Q: The target is a transcription regulator AsnC/Lrp ligand binding domain-containing protein.

Target sequence: MPVLAFIFIECTVGKAKDVAKKIAKISGVRISHAVTGAYDTIALIEAPDVNALGTTVVSKIQAVPGVLRTSTNVVVE

Starting antibody Fv, numbered sequentially along each chain: VH: QVQLQESGPGLVKPSQTLSLTCSFSGFSLSTYDMDVGWIRQPSGKGLEWLAHIDQLDDKYYNPSLKSRLTISKDTSKNQVSLKITSVTAADTAVYFCAHLKNLYFKFAYWGQGTLVTVSS VL: DIQMTQSTSSLSASVGDRVTITCRASQSIYNDLNWYQQKPGKAVKLLIYYAKALQSGVPSRFSGSGSGTDYTLTISSLQQEDFATYFCQQSTIIPLTFGQGTKLEIK

Predicted complex (target, then binder):
Amino acid sequence: MPVLAFIFIECTVGKAKDVAKKIAKISGVRISHAVTGAYDTIALIEAPDVNALGTTVVSKIQAVPGVLRTSTNVVVE
Amino acid sequence: QVQLQESGPGLVKPSQTLSLTCSFSGFSLSTYDMDVGWIRQPSGKGLEWLAHIDQLDDKYYNPSLKSRLTISKDTSKNQVSLKITSVTAADTAVYFCAHLKNLYFKFAYWGQGTLVTVSS
Amino acid sequence: DIQMTQSTSSLSASVGDRVTITCRASQSIYNDLNWYQQKPGKAVKLLIYYAKALQSGVPSRFSGSGSGTDYTLTISSLQQEDFATYFCQQSTIIPLTFGQGTKLEIK
């Protein structure tokens, strides 16, 4: 069963737009935008299962230059 | 049934703009995960992804051709169009449109392709 | 960008043979690999997605395997209708890229 998650992303100064653009190019990313507020970039991602979700966050999103921290928020409804 | 069909000019002169239209049925561009993309194949060569467009009108282009490509959609007509400016002989290819599913970036259904030849 | 390499451009086999086609990525692609079949005069068909998942309507003699950078498509018992060109495509990240293809000829 596919899973959905919002990924809240803190970026290095001035990198939020670059991070959002690079994340948008990753498989399963529905939405990726630089935002104002407590976080710098927010993405909505879809994965085949929870394990694939973890791989996307750790191996793909967190590897993007300029990503400092991520918060994974799995959609339950 | 999902079906896609390309239409194009057949022959284009160098330096002109190549315009292609993909007409499809069996899905809507306004539905999530129902993207349309363009792929081309020069004679005897491999496949090259060119562009795709999603339900939010976000556009994705192959960076090797980015400045020459424009993709657009007409949701009411179930059509997606691609323009390639300043064509050369290197743009001679069979052009395919295909239904792209975002989760796996898989091209699940393809048109039969349309040949475009760039020649004086 | 991720380069996809199919080291064999053409191979011949007989009906009933087990056939293996290989594909290598220039970096890890996390099972984000799709396989396609192209026959002259026909629309390209998706066979396998996410390295191992069989597309609906594709015969079970087709299977995918591999991980990391090395992936294979296997046809367990080759049929007359299986002569075609086979392409791999990485689906990890845009730009989406394809291997150059492997032409399978039936003797």
């Amino acid at each position: 069963m596919p899973v959905l998650a919002f990924i809240f992303i803190e970026c290095t100064v001035g990198k939020a737009k670059d991070v959002a653009k690079k994340i948008a190019k990753i498989s399963g990313v529905r939405i990726s935008h630089a935002v104002t507020g407590a976080y710098d970039t927010i993405a909505l991602i879809e994965a085949p299962d929870v394990n694939a979700l973890g791989t996307t966050v750790v191996s793909k999103i967190q590897a993007v230059p300029g990503v400092l921290r991520t918060s994974t928020n799995v959609v339950v409804e | 049934q999902v079906q896609l069909q390309e239409s194009g000019p057949g022959l284009v002169k160098p330096s002109q703009t190549l315009s292609l239209t993909c007409s499809f049925s069996g899905f809507s561009l306004s539905t999530y995960d129902m993207d349309v993309g363009w792929i081309r194949q020069p004679s005897g060569k491999g496949l090259e992804w060119l562009a795709h467009i999603d339900q939010l009108d976000d556009k994705y282009y192959n960076p090797s051709l980015k400045s020459r490509l424009t993709i657009s959609k007409d949701t009411s007509k179930n059509q997606v169009s691609l323009k390639i400016t300043s064509v050369t002989a290197a743009d001679t290819a069979v052009y395919f449109c295909a239904h792209l599913k975002n989760l796996y970036f898989k091209f699940a259904y393809w048109g039969q392709g349309t040949l475009v030849t760039v020649s004086s | 960008d991720i380069q996809m390499t199919q080291s064999t451009s053409s191979l011949s086999a007989s009906v009933g043979d087990r056939v293996t086609i290989t594909c290598r990525a220039s970096q890890s692609i996390y099972n984000d690999l799709n396989w396609y079949q192209q026959k002259p005069g026909k629309a390209v068909k998706l066979l396998i997605y996410y390295a191992k998942a069989l597309q609906s309507g594709v015969p079970s003699r087709f299977s995918g395997s591999g991980s990391g950078t090395d992936y294979t498509l296997t046809i367990s018992s080759l049929q007359q209708e299986d002569f075609a060109t086979y392409f791999c495509q990485q689906s990890t990240i845009i730009p989406l890229t394809f291997g150059q293809g492997t032409k399978l000829e039936i003797k």

A: All structures and binding effects here are a model's predictions, not measurements.

Q: Would VH L103Y likely compromise the binder's hold on the target?

A: Yes, likely severely. In the starting design, our template, VH Leu103 in CDR-H3 rests against target Glu46 and Ala47. With tyrosine, no reliable binding pose emerges. A site that accommodates leucine may lack room for a longer, rigid ring.

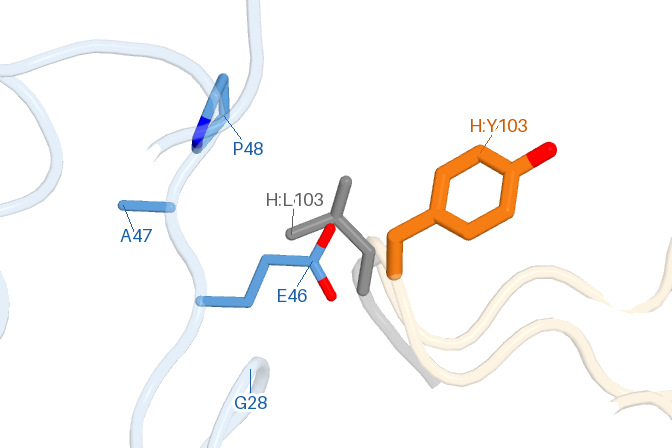
VH L103Y is overlaid on the template's pose, with the old side chain gray, the new one orange, and target Gly28, Glu46, Ala47 and Pro48 blue. Here and below, any dashes link polar atoms that lie close in one sampled model; some don't hold up in repeat predictions, and the text doesn't count them.

Q: True or false: relative to the template, VL T92N would favor binding.

A: False; it is predicted to disfavor binding strongly. VL Thr92 in CDR-L3 makes a backbone-to-backbone hydrogen bond with target Ser27 and lies against target Lys60. The asparagine variant cannot be placed with confidence. Threonine branches at its beta carbon, which may help hold the loop in shape for that bond.

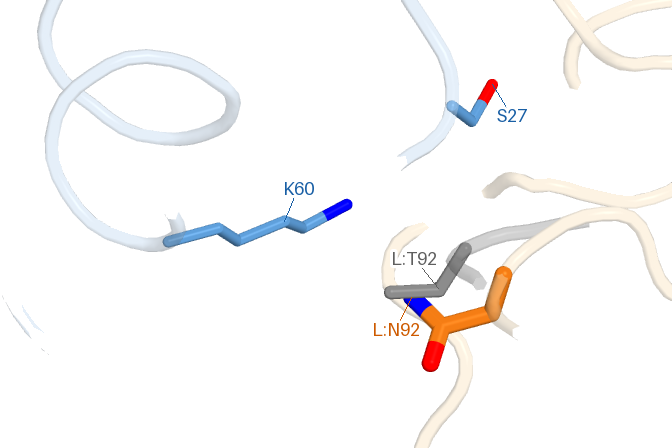
VL T92N is shown with target Ser27 and Lys60.

Q: Does the VL S91G variant lose affinity for the target?

A: No, it gains predicted affinity and becomes the template. Glycine keeps the hydrogen bond that serine's backbone makes to target Ser27, while VL Tyr30 loses contact with target Thr55. These contacts don't explain the gain, though glycine's flexibility might let CDR-L3 settle with less strain.

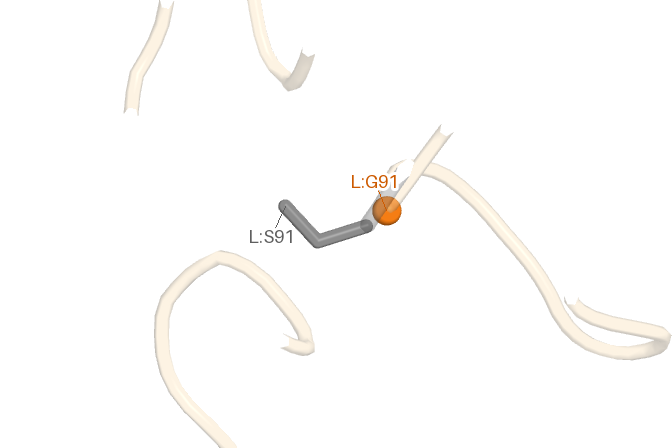
VL S91G is shown with no target residue near enough to draw.

Q: Is the VL I93Y variant a stronger binder than the template?

A: Yes, it is predicted to be stronger, and the substitution is carried forward. VL Ile93 touches target Lys25 and Ile26, whereas tyrosine lies against target Ile26 and Lys60. Elsewhere, VH Asn102 gains packing against target Gly28, and VL Tyr30 regains target Thr55. The broad ring plausibly suits the nonpolar surface offered by isoleucine and lysine's hydrocarbon stem.

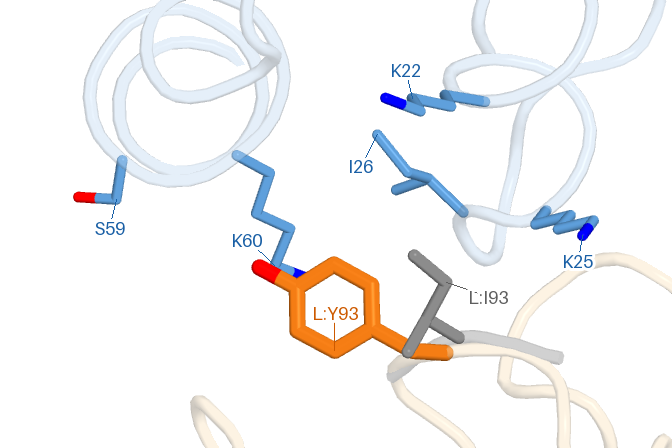
VL I93Y is shown among target Lys22, Lys25, Ile26, Ser59 and Lys60.

Q: Is the VL T92Q variant worth synthesizing if my goal is tighter binding?

A: No, it is expected to bind far worse. Threonine bonds to target Ser27 through its backbone and touches target Lys60, but glutamine yields no dependable complex. Like asparagine, it replaces a compact, beta-branched side chain with an amide, and extra reach apparently doesn't compensate.

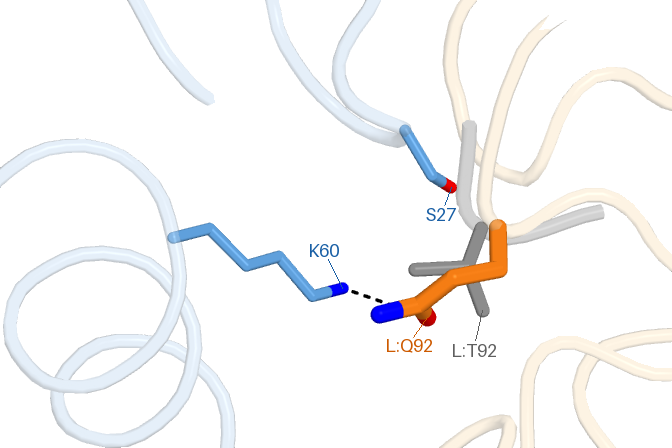
VL T92Q appears beside target Ser27 and Lys60.

Q: Would VH N102L likely compromise the hold on the target?

A: Unlikely; the predicted hold stays about the same, and the template keeps asparagine. VH Asn102 touches target Gly28 and hydrogen-bonds to the backbone of target Gly28 and Val29. Leucine gives up those contacts but retains a separate backbone-to-backbone bond with Gly28, suggesting that the main chain matters more here than the amide.

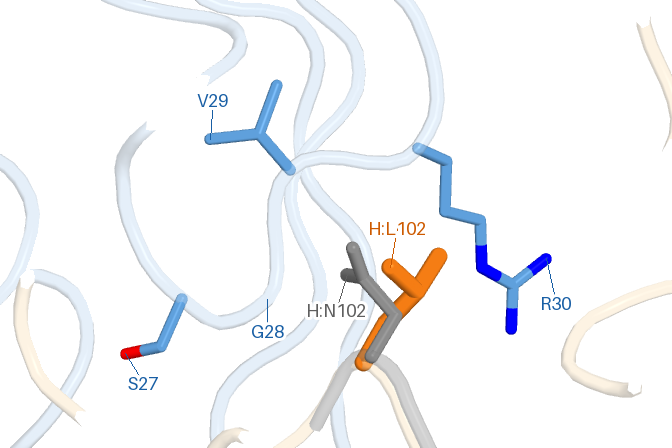
VH N102L is shown with target Ser27, Gly28, Val29 and Arg30.

Q: True or false: VL Y30I would favor binding over the template.

A: False; modelled binding is much poorer. VL Tyr30 in CDR-L1 lies across the target's helical residues Thr55, Ser59 and Lys60. With isoleucine the pose becomes uncertain, perhaps because the shorter side chain cannot span that surface.

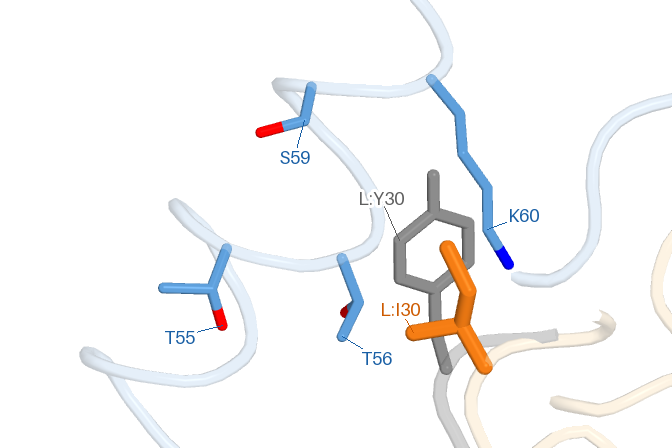
VL Y30I appears with target Thr55, Thr56, Ser59 and Lys60.

Q: Does the VH Y60L variant lose affinity?

A: Yes, the predicted loss is large. VH Tyr60 in CDR-H2 only grazes target Ala24, yet the leucine variant has no convincing pose. So slight a contact doesn't explain the result; the tyrosine may help support the antibody's own loops.

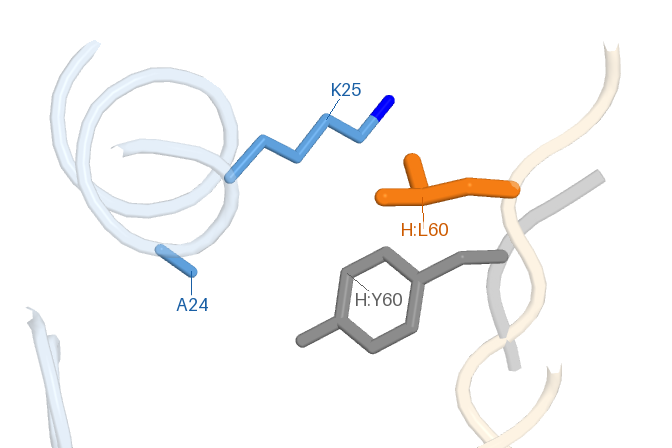
VH Y60L is shown near target Ala24 and Lys25.

Q: Is the VH Y32Q variant a stronger binder than the template?

A: No, it is computed to be roughly equivalent, so the template stands. VH Tyr32 in CDR-H1 hydrogen-bonds to target Arg30 and Glu46 and leans on that arginine, while glutamine makes no lasting target contact. Those bonds may add little net benefit, since water can also satisfy such polar groups.

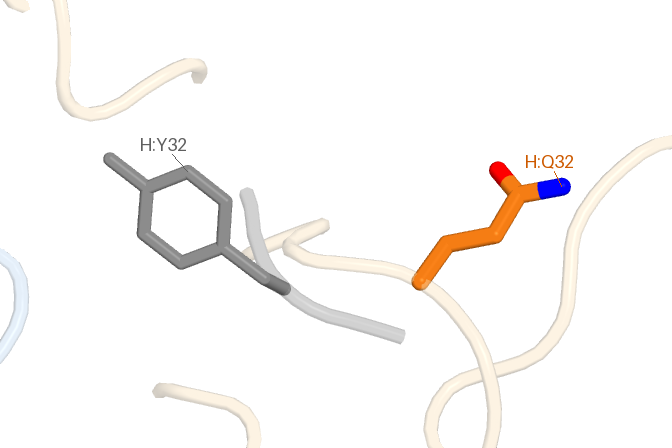
VH Y32Q is shown with the template overlaid on the variant's pose and no target residue close enough to draw.

Q: Is VL T92E worth making for tighter binding?

A: No, predicted binding is far worse. Glutamate could in principle pair with target Lys60, but the arrangement in which threonine meets that lysine and target Ser27 gives way to an uncertain pose. Opposite charge seems unable to replace threonine's shape.

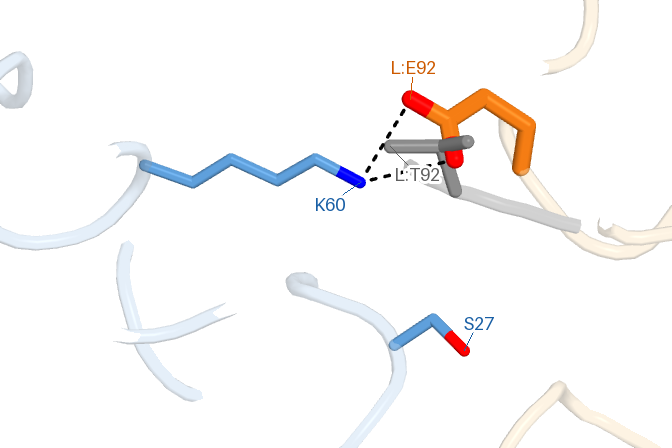
VL T92E is drawn with target Ser27 and Lys60.

Q: Would VL T92D likely compromise the hold on the target?

A: Yes, it is predicted to weaken it. Aspartate preserves the backbone bond with target Ser27 and trades threonine's packing against target Lys60 for a salt bridge. VH Tyr60 also settles against target Ala24. However, VH Tyr32 loses its bond to target Glu46, and VH Asn102 loses its packing and side-chain bond to target Gly28. The salt bridge may come at the cost of fit across the interface.

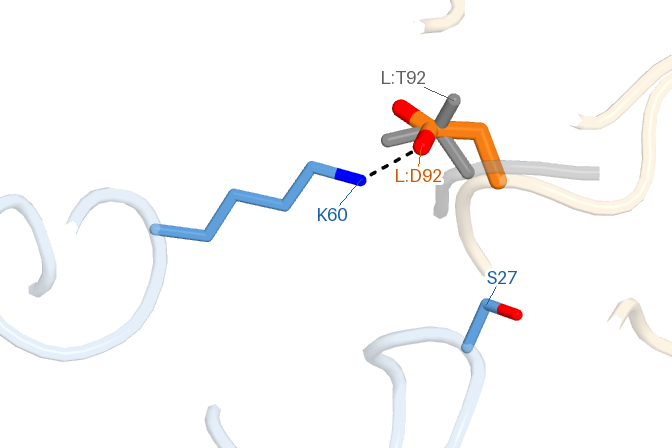
VL T92D is shown next to target Ser27 and Lys60.

Q: True or false: relative to the template, VL Y50L would favor binding.

A: False; it is expected to disfavor binding sharply. VL Tyr50 in CDR-L2 sits against target Pro48, and leucine leaves no trustworthy pose. Aromatic faces interact well with proline rings, so hydrophobicity alone is probably insufficient here.

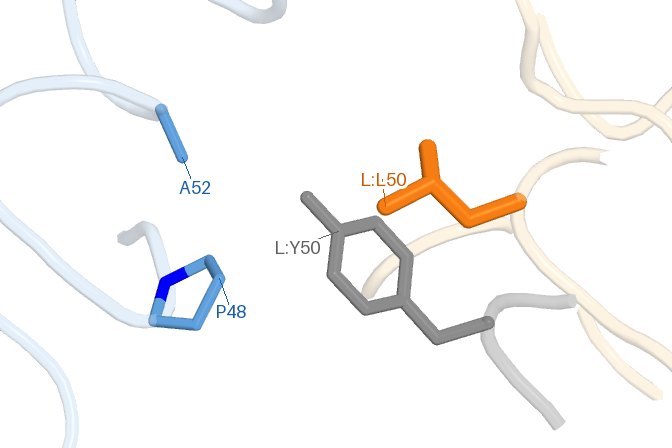
VL Y50L appears with target Pro48 and Ala52.

Q: Does the VL Y93A variant lose affinity?

A: Yes, much of the predicted affinity is lost. Alanine removes the ring that covers target Ile26 and Lys60, and the binder's placement becomes unreliable. Together with tyrosine's advantage over isoleucine, this suggests that the position rewards a large packing surface.

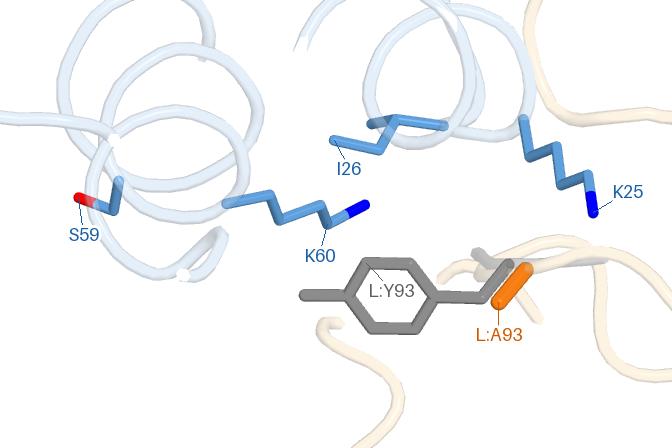
VL Y93A is shown with target Lys25, Ile26, Ser59 and Lys60.

Q: Is the VH Y104V variant a stronger binder than the template?

A: No, it is modelled as far weaker. VH Tyr104 in CDR-H3 also rests on target Pro48, and the valine variant has no well-defined pose. Valine probably lacks both the reach and the flat face to cover that proline.

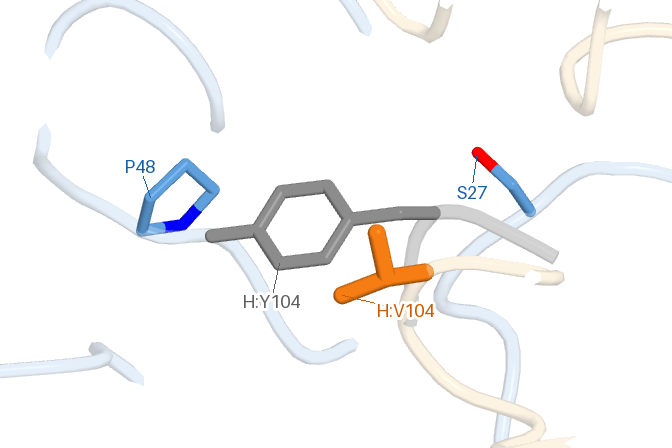
VH Y104V is overlaid on the template's pose beside target Ser27 and Pro48.

Q: Is the VH N102K variant worth synthesizing for tighter binding?

A: Yes, likely worth it: predicted binding improves, and it becomes the template. Lysine keeps the backbone-to-backbone bond with target Gly28 and adds a bond from its own backbone to target Ser27. Asparagine's other contacts with target Gly28 and Val29 disappear, as does the bond from VH Tyr32 to target Glu46. No salt bridge appears, so the benefit may come from a better-placed backbone; leucine, which leaves predicted binding unchanged, lacks the Ser27 bond.

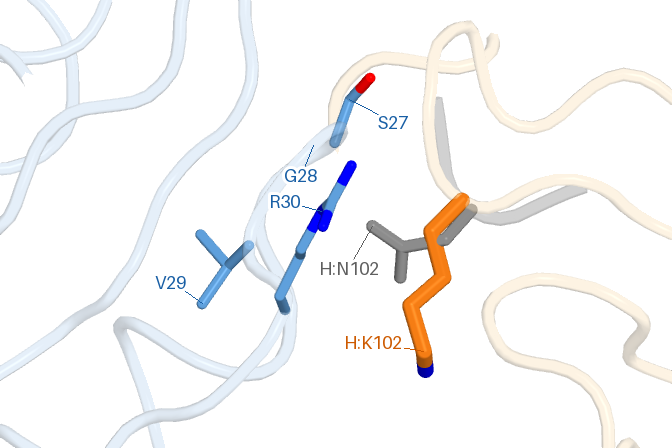
VH N102K appears with target Ser27, Gly28, Val29 and Arg30.

Q: Would VH Y60A likely compromise the hold on the target?

A: Yes, a weaker hold is predicted, so tyrosine stays. Its faint touch on target Ala24 gives way to no consistent contact, which hardly accounts for the decline. Since leucine also does poorly, a structural role for the ring remains plausible.

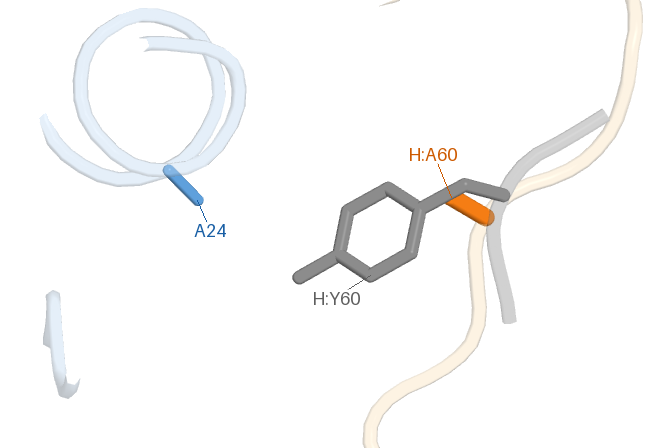
VH Y60A is shown with target Ala24.

Q: Which design ranks best overall?

A: The one carrying VL S91G, VL I93Y and VH N102K. It is predicted to bind far better than the start, with a confidently modelled interface.

Its sequence: VH: QVQLQESGPGLVKPSQTLSLTCSFSGFSLSTYDMDVGWIRQPSGKGLEWLAHIDQLDDKYYNPSLKSRLTISKDTSKNQVSLKITSVTAADTAVYFCAHLKKLYFKFAYWGQGTLVTVSS VL: DIQMTQSTSSLSASVGDRVTITCRASQSIYNDLNWYQQKPGKAVKLLIYYAKALQSGVPSRFSGSGSGTDYTLTISSLQQEDFATYFCQQGTYIPLTFGQGTKLEIK

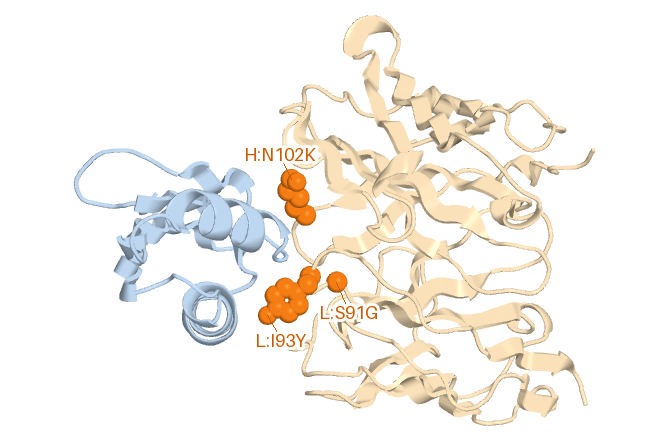
The whole final complex shows the target in pale blue and the binder in pale orange, with side chains that differ from the start as orange spheres.

Q: What does this target want from a binder?

A: The predictions favor backbone hydrogen bonds to target Lys25, Ser27 and Gly28, supplied by VL Gly91, Thr92 and Ile94 and by VH Lys102 and Tyr104. Side chains still matter along these loops: glycine is preferred to serine at VL 91, threonine to every replacement tried at VL 92, and lysine to asparagine or leucine at VH 102.

Around those bonds, they favor aromatic packing, with VL Tyr50 and VH Tyr104 on target Pro48, VL Tyr30 across target Thr55, Ser59 and Lys60, and VL Tyr93 on target Ile26 and Lys60. VH Phe105 covers target Lys25 through Ser27, and VL Asp32 forms a salt bridge with target Lys60, though no variant tests either. VH Tyr32 looks replaceable by glutamine despite its hydrogen bonds, whereas VH Tyr60 is best kept despite its minimal contact.

The predictions argue against swapping the tyrosines at VL 30, 50 and 93 or VH 104 for smaller aliphatic residues, enlarging VH Leu103 to tyrosine, or giving up VL Thr92 for an amide or an acid, even with a target lysine within reach.